# Mutations at the interface between an antibody Fv and a DNA polymerase beta domain

The target was a DNA polymerase beta domain-containing protein from Bryobacterales.

Target sequence: MTLASGIEVSLESLAAICSRYRIRELAVFGSAARGDMRPGSDVDILVEFEPGTHPGLGFFRLEEELSELFGRRVDLGRKSLLKPLVRPSVLRDAVVLYAA

Starting Fv, numbered sequentially along each chain: VH: EVQLQESGPSLVKPSQTLSLTCSVTGDIVSGHRWSWIRKFPGNKLEYMGYINKLLQEVYHPSLKSRISITRDTSKNQHYLQLSSVTTEDTATYYCANGNMRYWGEGTLVTVSA VL: DIVLTQSPATLSVTPGDSVSLSCRASQSINSDLHWYQQKSHESPRLLIKYASKLLSGIPSRFSGSGSGTDFTLSINSVETEDFGMYFCQQTLTLALTFGGGTKLEIK

Predicted structure:
């Protein structure tokens, strides 16, 4: 799949990563989702884990694996921790790439 | 190149709130994750927590009730607040970027009556 | 919390010696172990990520190995600039625990 930013991502590889980390949903948001990324910018990723998933289990490792997959540095955020004030604007731009 | 510099008081009284500023140059504070770490006497390092670009905060469980990490995009700064300090909070405080490759110089904060 | 135990606490060597520093975790952390150097009056510097991935700009005399609970930082032919503290850090959990450090000093 090719994002609006031109970044190509194997959805099969993404699904394998998401399954290993017990991710229920993964989305791209921000400039990578809108197609207005500056050169060298990070890819903004939003994840929601399955209920009961250990919060520190591989969070930084997951970010590194996603960075390798996207060919760009990934900035990983958690959907369940979105504050109410910012939630609508973040989700407005979000493009879901994986749902369990 | 990203540069970070801590600033704030070097002496704080017990029960007060410790407030530190991290000034960032060479990058935009709102675009990244920013961490705070402290080093106690005896060279013991403790990861305190971070704030990410979505304003999500993750804190060490032992500090969760007393810690706040915030940022100000217009000043390109992020901040640490630690309330109800005791002498056990005496440490050198560092700010760092999200992957902890770039660290500030550190600032020694002493908690003493 | 995961406890990281570094040994020895102090290692005294002559420049040119090859050395190994140990970090042992209280439970398996896979390869989520990172190594930092901190020289006197300086901030920590990240050397190695994920047990064995050397950061760009770090001299090739540094290497890391291990997985699970036992990890090693090796310095082949220590140089005078290498003296200082070395810390390991785990990132498997969000506590991001650091080891107690090993002081590398001139004999």

All structures and binding outcomes described here were computed predictions rather than measurements.

## The heavy-chain loops and CDR-L3

The first round changed VH Gln56 to Ile in CDR-H2. The glutamine had hydrogen-bonded to the backbone of target Arg78 and rested against target Arg78 and Leu81. The predicted affinity conferred by this mutation trailed that of the running best, the starting Fv. The variant could not be placed reliably on the target. Isoleucine has no side-chain amide, so the loss of the hydrogen bond was a plausible cause.

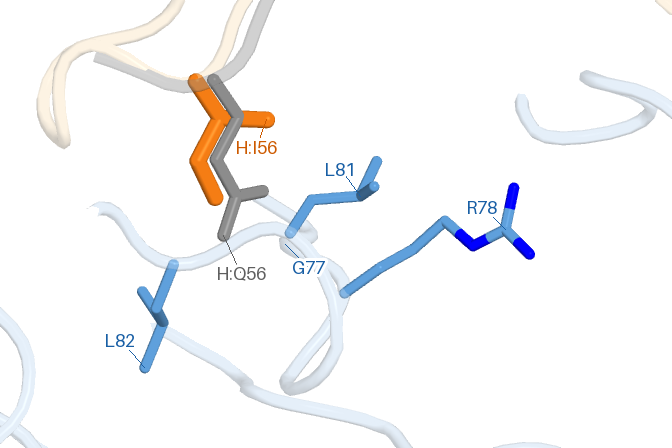
VH Gln56 to Ile near target Arg78 and Leu81, with the old side chain gray, the new one orange and target residues blue. The close-ups each come from a single predicted structure, whose polar contacts are dashed; some don't hold up in repeat predictions, and the text doesn't count them.

Round two combined VL Thr91 to Ala and VL Leu94 to Phe in CDR-L3. The threonine had touched target Phe60, and the leucine target Gly56 and Phe59. Incorporating the pair was predicted to reduce affinity, and it was dropped. No dependable binding geometry emerged. The smaller alanine may have left a gap, or the ring may have crowded the target, but the two effects could not be separated.

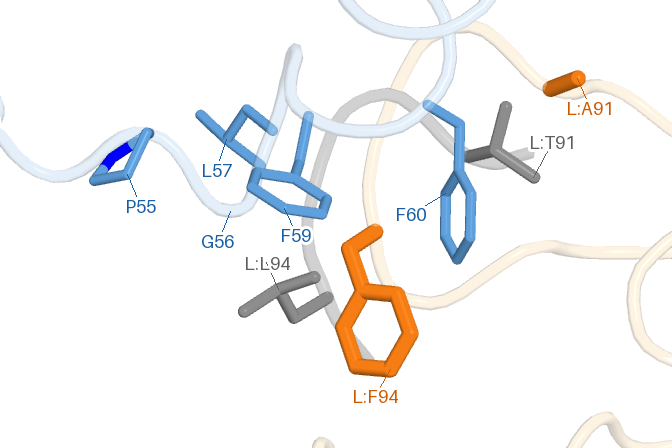
VL Thr91 to Ala and VL Leu94 to Phe, with target Gly56, Phe59 and Phe60.

Round three changed VH Gly31 to Asp and VH Arg33 to Lys in CDR-H1. The glycine had only grazed target Asp42 and Asp75, while the arginine lay against target Phe60 and formed a salt bridge with target Glu63. Next to the running best, this variant was predicted to bind better, and both mutations were carried forward. VH Asp31 remained peripheral, and VH Lys33 kept the salt bridge but left target Phe60. VH Tyr47 and VH Val58 now reached target Leu57. That added hydrophobic contact may have helped, although neither mutation could be credited alone.

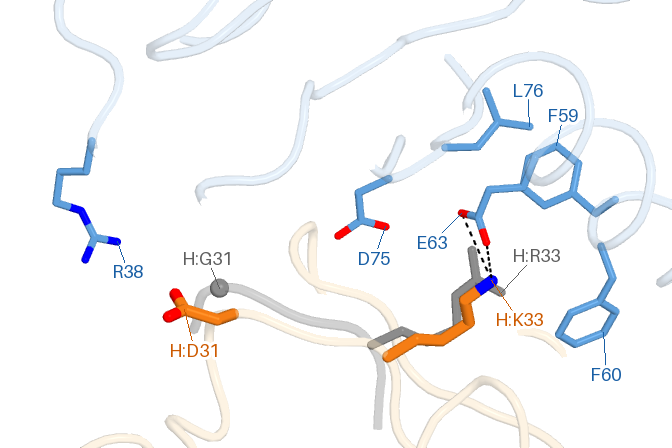
VH Gly31 to Asp and VH Arg33 to Lys, with target Arg38, Phe60, Glu63 and Asp75.

## VH position 54 and the target strands

Round four changed VH Leu54 to Phe, at a CDR-H2 position that had touched target Phe29 and Leu82. The predicted affinity conferred by the phenylalanine far exceeded that of the running best, and the mutation was retained. The ring kept target Phe29 and spread across the strand residues Asp44, Asp75, Leu76 and Gly77 of the target. Because glycine has no side chain, the surface there probably suited a broad, flat group. Elsewhere, VL Thr91 gained a backbone hydrogen bond to target Gly58, while VL Tyr50 lost one to target Phe60.

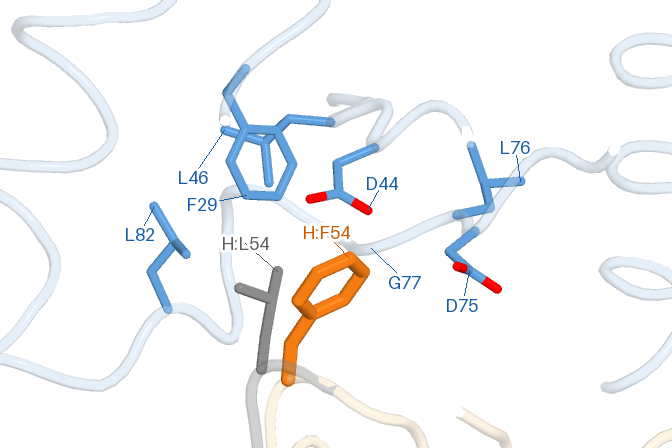
VH Leu54 to Phe, with target Phe29, Asp44, Asp75, Leu76 and Gly77.

Round five paired VH Phe54 to Lys with VL Thr91 to Gln, replacing the ring on the target strands and the residue whose backbone bonded to target Gly58. Incorporating these mutations was predicted to reduce affinity sharply, and neither was kept. The Fv shifted, neither new residue held a stable contact, and VH Lys53 lost its salt bridge with target Asp75. A flexible, charged chain was probably a poor substitute for the ring despite the nearby aspartates, though the glutamine may also have contributed.

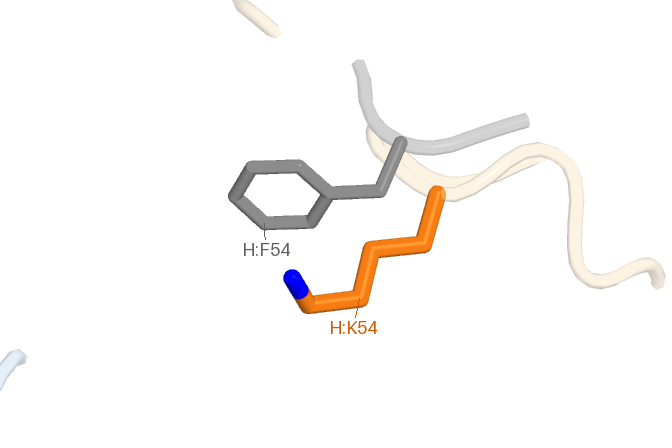
VH Phe54 to Lys, with the old binder laid onto the new pose and no target residue close enough to be drawn.

## The light chain and the helix around target Arg61

Round six changed VL Asp32 to Thr in CDR-L1 and VL Leu96 to Arg in CDR-L3. The aspartate had lain against target Arg61 in a salt bridge, and the leucine had touched target Leu57. Next to the running best, the variant was predicted to bind far worse and was discarded. Its position on the target was uncertain. Removing a charge partner and introducing a charge beside a hydrophobic patch could each have been costly.

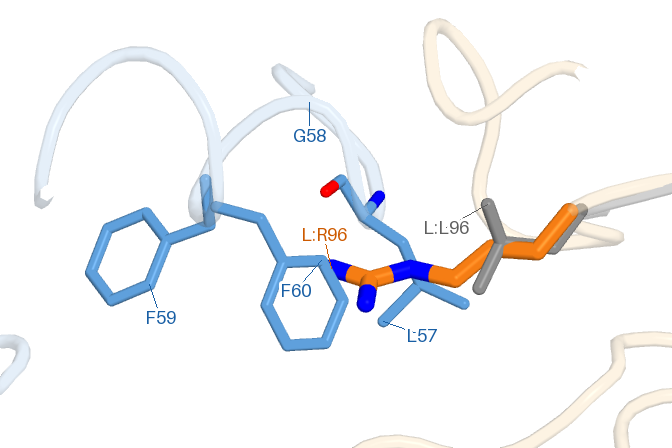
VL Leu96 to Arg near target Leu57 and Phe60, with the variant laid onto the earlier design's pose.

Round seven changed VL Tyr50 to Ala in CDR-L2, where the ring had rested on target Arg61 and Glu64. The predicted affinity conferred by alanine trailed that of the running best, so the tyrosine stayed. Alanine made no lasting contact with the target. A methyl group was presumably too short to cover the two long helix side chains.

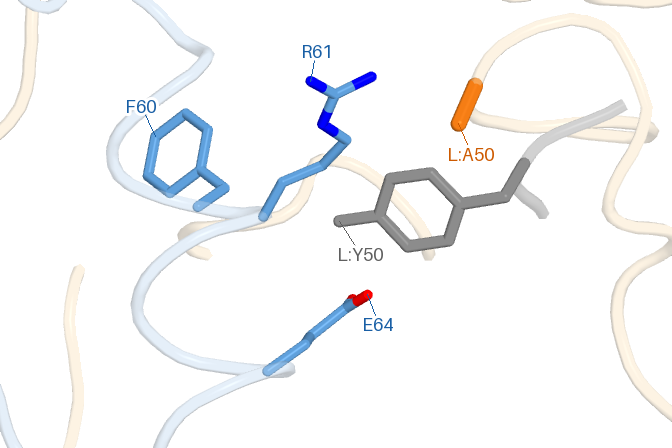
VL Tyr50 to Ala, with target Phe60, Arg61 and Glu64.

Round eight changed VL Asp32 to Phe, again replacing the salt-bridge partner of target Arg61. Incorporating this mutation was predicted to reduce affinity greatly, and it was rejected. The complex could not be modelled with confidence. Although aromatic rings can stack against arginine, the results with both threonine and phenylalanine were consistent with a need for negative charge here. The bulk of the ring may have added to the penalty.

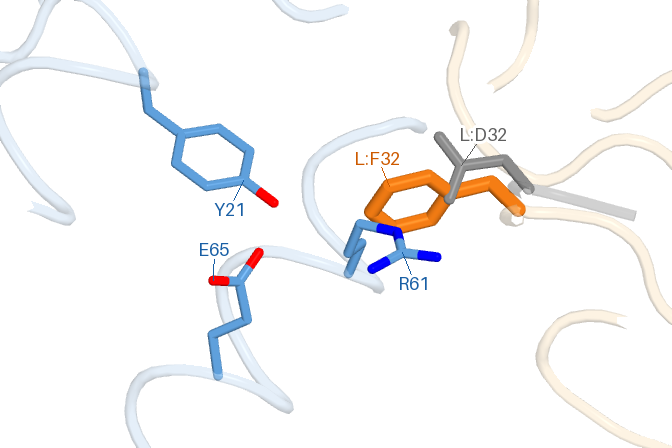
VL Asp32 to Phe near target Arg61 and Glu65, with the variant laid onto the earlier design's pose.

Round nine changed VL Leu94 to Val, at a position then touching target Gly56. Next to the running best, the valine variant was predicted to bind about equally well, and it was not adopted. Valine preserved the contact, and VL Thr91 came to rest on target Phe60. A shorter aliphatic side chain apparently sufficed against this target loop.

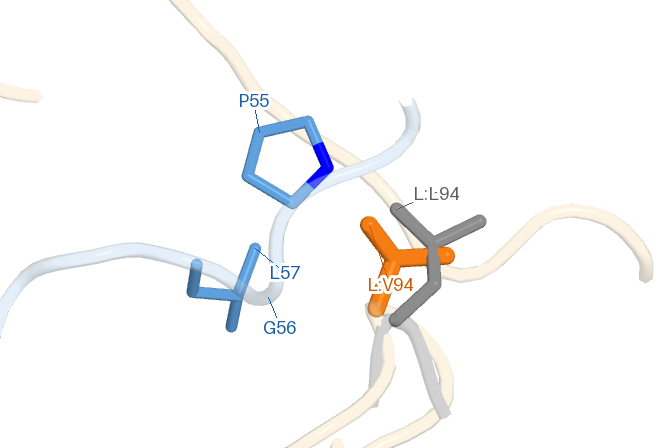
VL Leu94 to Val, with target Pro55, Gly56 and Leu57.

## CDR-H2 and its neighbours

Round ten changed VH Lys53 to Ser. The lysine had formed salt bridges with target Asp44 and Asp75 and had lain against the latter. The predicted affinity conferred by serine far exceeded that of the running best, and the mutation was carried forward. Serine hydrogen-bonded to both aspartates and added a backbone hydrogen bond to target Asp75.

The Fv also shifted, giving up a few contacts, including that of VH Phe54 with target Leu76, while engaging CDR-H1. VH Ile28 met target Arg38, VH Asp31 formed a salt bridge with the same arginine, and VH His32 hydrogen-bonded to target Asp42. The short side chain probably let the heavy chain settle closer while still satisfying the two carboxylates.

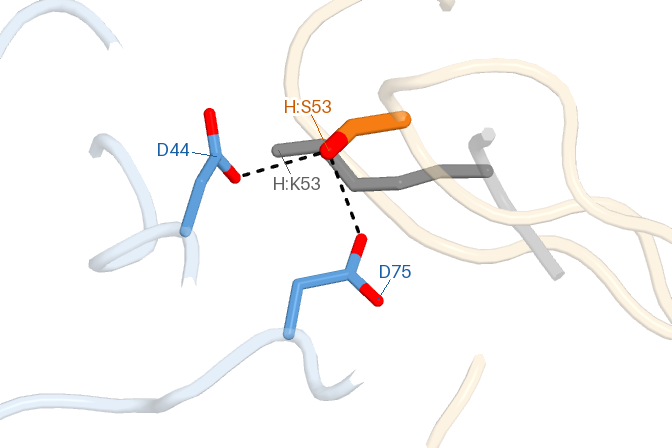
VH Lys53 to Ser, with target Asp44 and Asp75.

Round eleven combined VH Asn52 to Leu and VL Thr93 to Asn. The asparagine had rested on target Asp75, whereas the threonine had only brushed target Gly56, Leu57 and Phe60. Incorporating the pair was predicted to reduce affinity substantially, so it was set aside. Both new residues made only glancing contact, and VH Ser53 lost its hydrogen bonds to both target aspartates. A nonpolar leucine next door may have disturbed that network, but it was not tested alone.

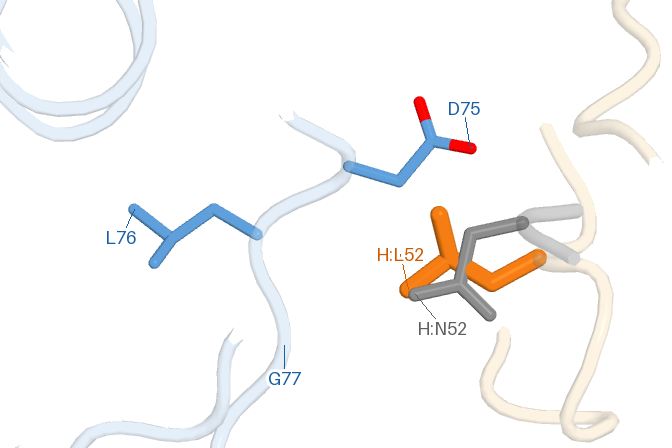
VH Asn52 to Leu, with target Asp75, Leu76 and Gly77.

Round twelve changed VH Glu57 to Asp, shortening the salt-bridge partner of target Lys83. Next to the running best, this variant was predicted to bind about equally well, and glutamate was retained. The salt bridge persisted, probably because the flexible lysine could accommodate the shorter reach.

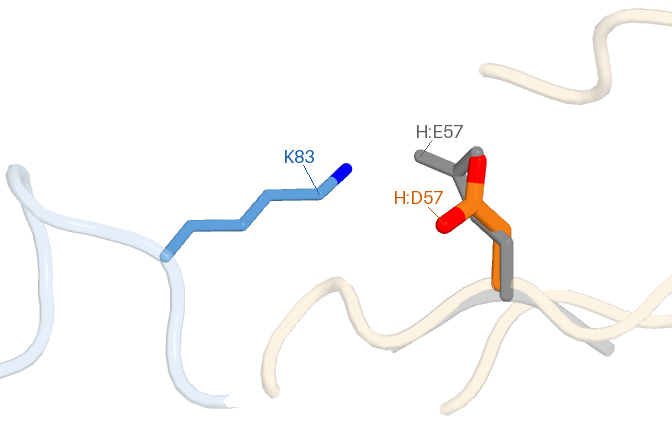
VH Glu57 to Asp, with target Lys83.

Round thirteen changed VH Glu57 to Pro, at the same position opposite target Lys83. The predicted affinity conferred by proline trailed that of the running best, which stood unchanged. Proline had no persistent target contact, and VH Leu55 lost its backbone hydrogen bond to target Lys83. Since aspartate had been tolerated, the likely causes were the missing charge and the constraint that proline places on a loop.

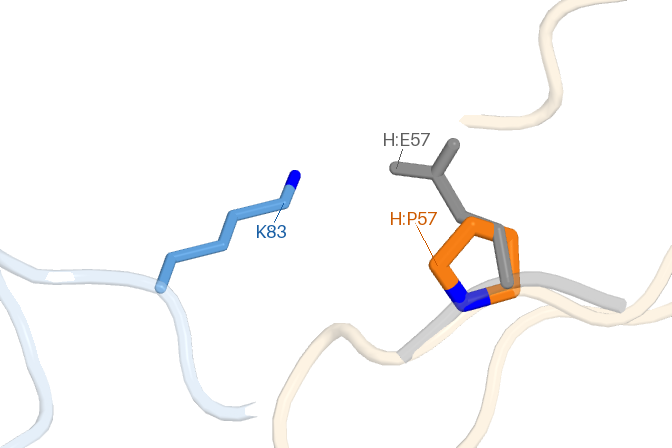
VH Glu57 to Pro, with target Lys83.

Round fourteen combined VH Ile28 to Leu with the reversion of VH Phe54 to Leu. The isoleucine had touched target Arg38, and the ring had covered target Phe29, Asp44, Leu46, Asp75 and Gly77. Incorporating both was predicted to reduce affinity steeply, and they were dropped. VH Leu28 kept its contact, and VH Asp27 gained a salt bridge with target Arg38. VH Leu54, however, left the strands and touched target Phe29, Leu82 and Val90, while VH Asn52 and VH Gln56 also lost strand contacts. Given the isolated comparison in round four, removal of the ring was the likelier cause.

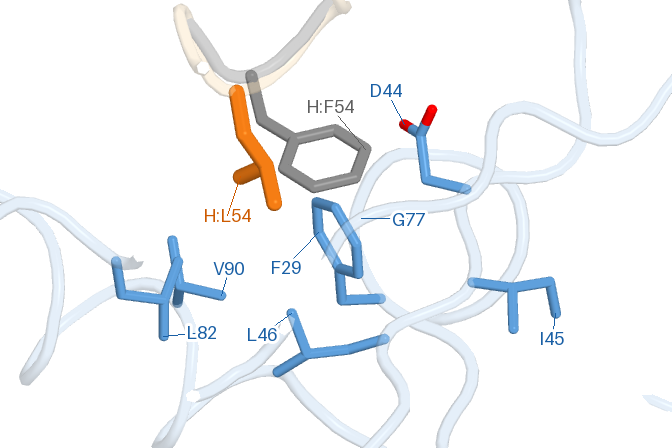
VH Phe54 to Leu, with target Phe29, Asp44, Leu46, Gly77, Leu82 and Val90.

## CDR-L3 and the edges of the interface

Round fifteen changed VL Leu92 to Phe. The leucine had touched target Leu57 and made a backbone-to-backbone hydrogen bond with target Gly58. Next to the running best, the variant was predicted to bind about as well, and it was not taken forward. Both interactions survived. The hydrogen bond required no particular side chain, and the larger ring found no additional partner.

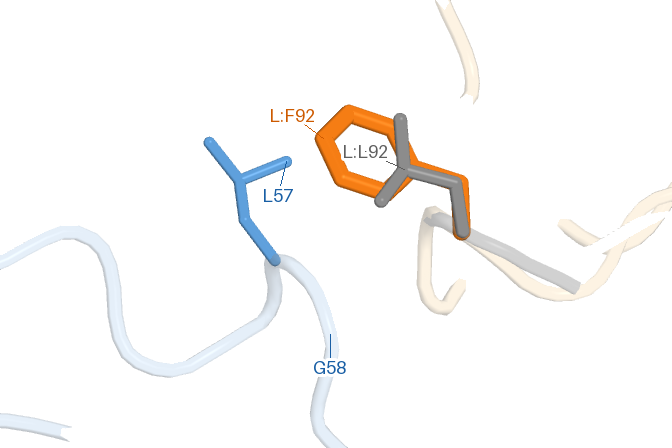
VL Leu92 to Phe, with target Leu57 and Gly58.

Round sixteen changed VL Leu96 to Trp, at a position by then resting on target Phe60. The predicted affinity conferred by tryptophan trailed that of the running best, so leucine remained. The indole still met target Phe60, but VL Leu94 lost its contacts with target Gly56 and Phe59. The extra bulk may have pushed the neighbouring part of CDR-L3 away.

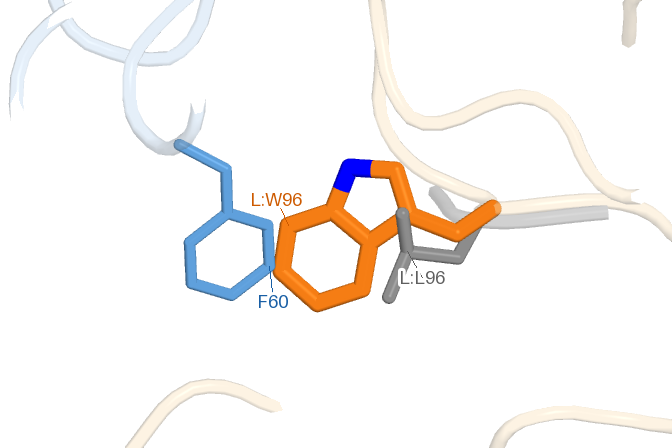
VL Leu96 to Trp, with target Phe60.

Round seventeen changed VH Leu55 to Tyr. The leucine had lain against target Lys83 and hydrogen-bonded to it through its own backbone. Incorporating tyrosine was predicted to leave affinity essentially unaltered, and the running best was kept. The backbone bond remained, the side-chain contact disappeared, and VH Asn52 gained a hydrogen bond to target Asp75. Either these changes offset one another or the side chain mattered little.

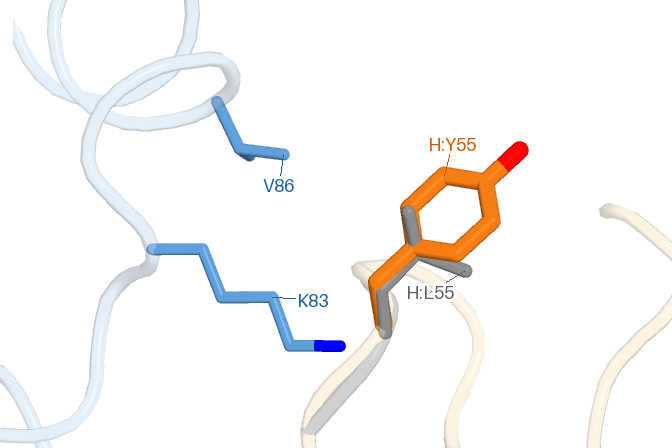
VH Leu55 to Tyr, with target Lys83 and Val86.

Round eighteen changed VL Lys53 to Leu in CDR-L2, where lysine had formed a salt bridge with target Glu68. Next to the running best, the leucine variant was predicted to bind about equally well, and it was not adopted. Leucine made no sustained contact, and VL Asp32 no longer lay closely against target Arg61. The lost salt bridge had probably contributed little, as is common for ion pairs exposed to water.

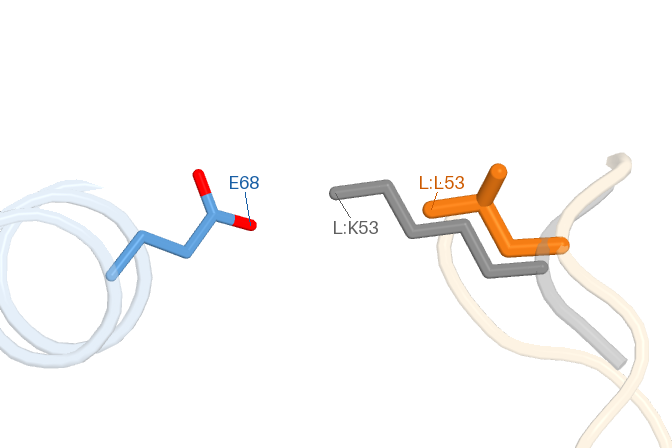
VL Lys53 to Leu, with target Glu68.

## The interface as a whole

The best design overall was the variant from round ten, which had a confidently modelled interface and was predicted to bind far better than the starting Fv. It carried VH Gly31 to Asp, VH Arg33 to Lys, VH Lys53 to Ser and VH Leu54 to Phe, with VL unchanged.

Final Fv: VH: EVQLQESGPSLVKPSQTLSLTCSVTGDIVSDHKWSWIRKFPGNKLEYMGYINSFLQEVYHPSLKSRISITRDTSKNQHYLQLSSVTTEDTATYYCANGNMRYWGEGTLVTVSA VL: DIVLTQSPATLSVTPGDSVSLSCRASQSINSDLHWYQQKSHESPRLLIKYASKLLSGIPSRFSGSGSGTDFTLSINSVETEDFGMYFCQQTLTLALTFGGGTKLEIK

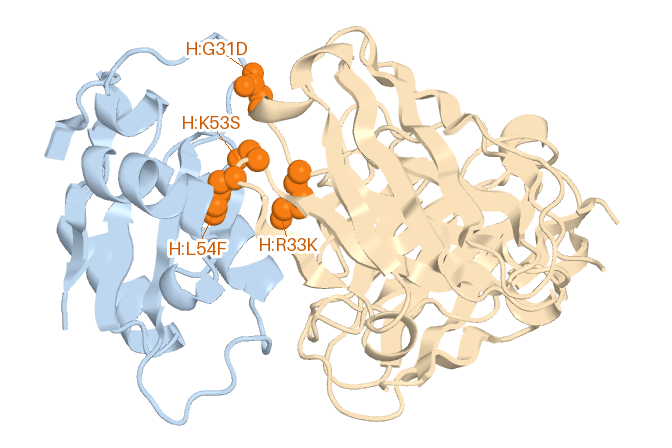
The whole final complex, with the target pale blue, the binder pale orange and the side chains that differ from the start as orange spheres.

On the target strands, the predictions favored a flat aromatic ring at VH position 54, covering target Phe29 and Gly77, and a small hydrogen-bonding residue at VH position 53, between target Asp44 and Asp75. Around this centre they favored glutamine at VH position 56 for the target Arg78 backbone, either acidic residue at VH position 57 for target Lys83 and, less certainly, asparagine at VH position 52. VH Asp31 and VH Lys33, adopted together, complemented target Arg38 and Glu63.

In the light chain, the predictions favored an acid at VL position 32 for target Arg61, tyrosine at VL position 50 against the helix, and medium-sized aliphatic residues at VL positions 94 and 96 around target Phe60. VH position 55 and VL positions 53 and 92 tolerated the substitutions tried. The predictions argued against losing the ring at VH position 54 or VL position 50, removing the acids facing target Arg61 and Lys83, crowding VL position 96, and placing a long lysine at VH position 53, even though its charge matched the target.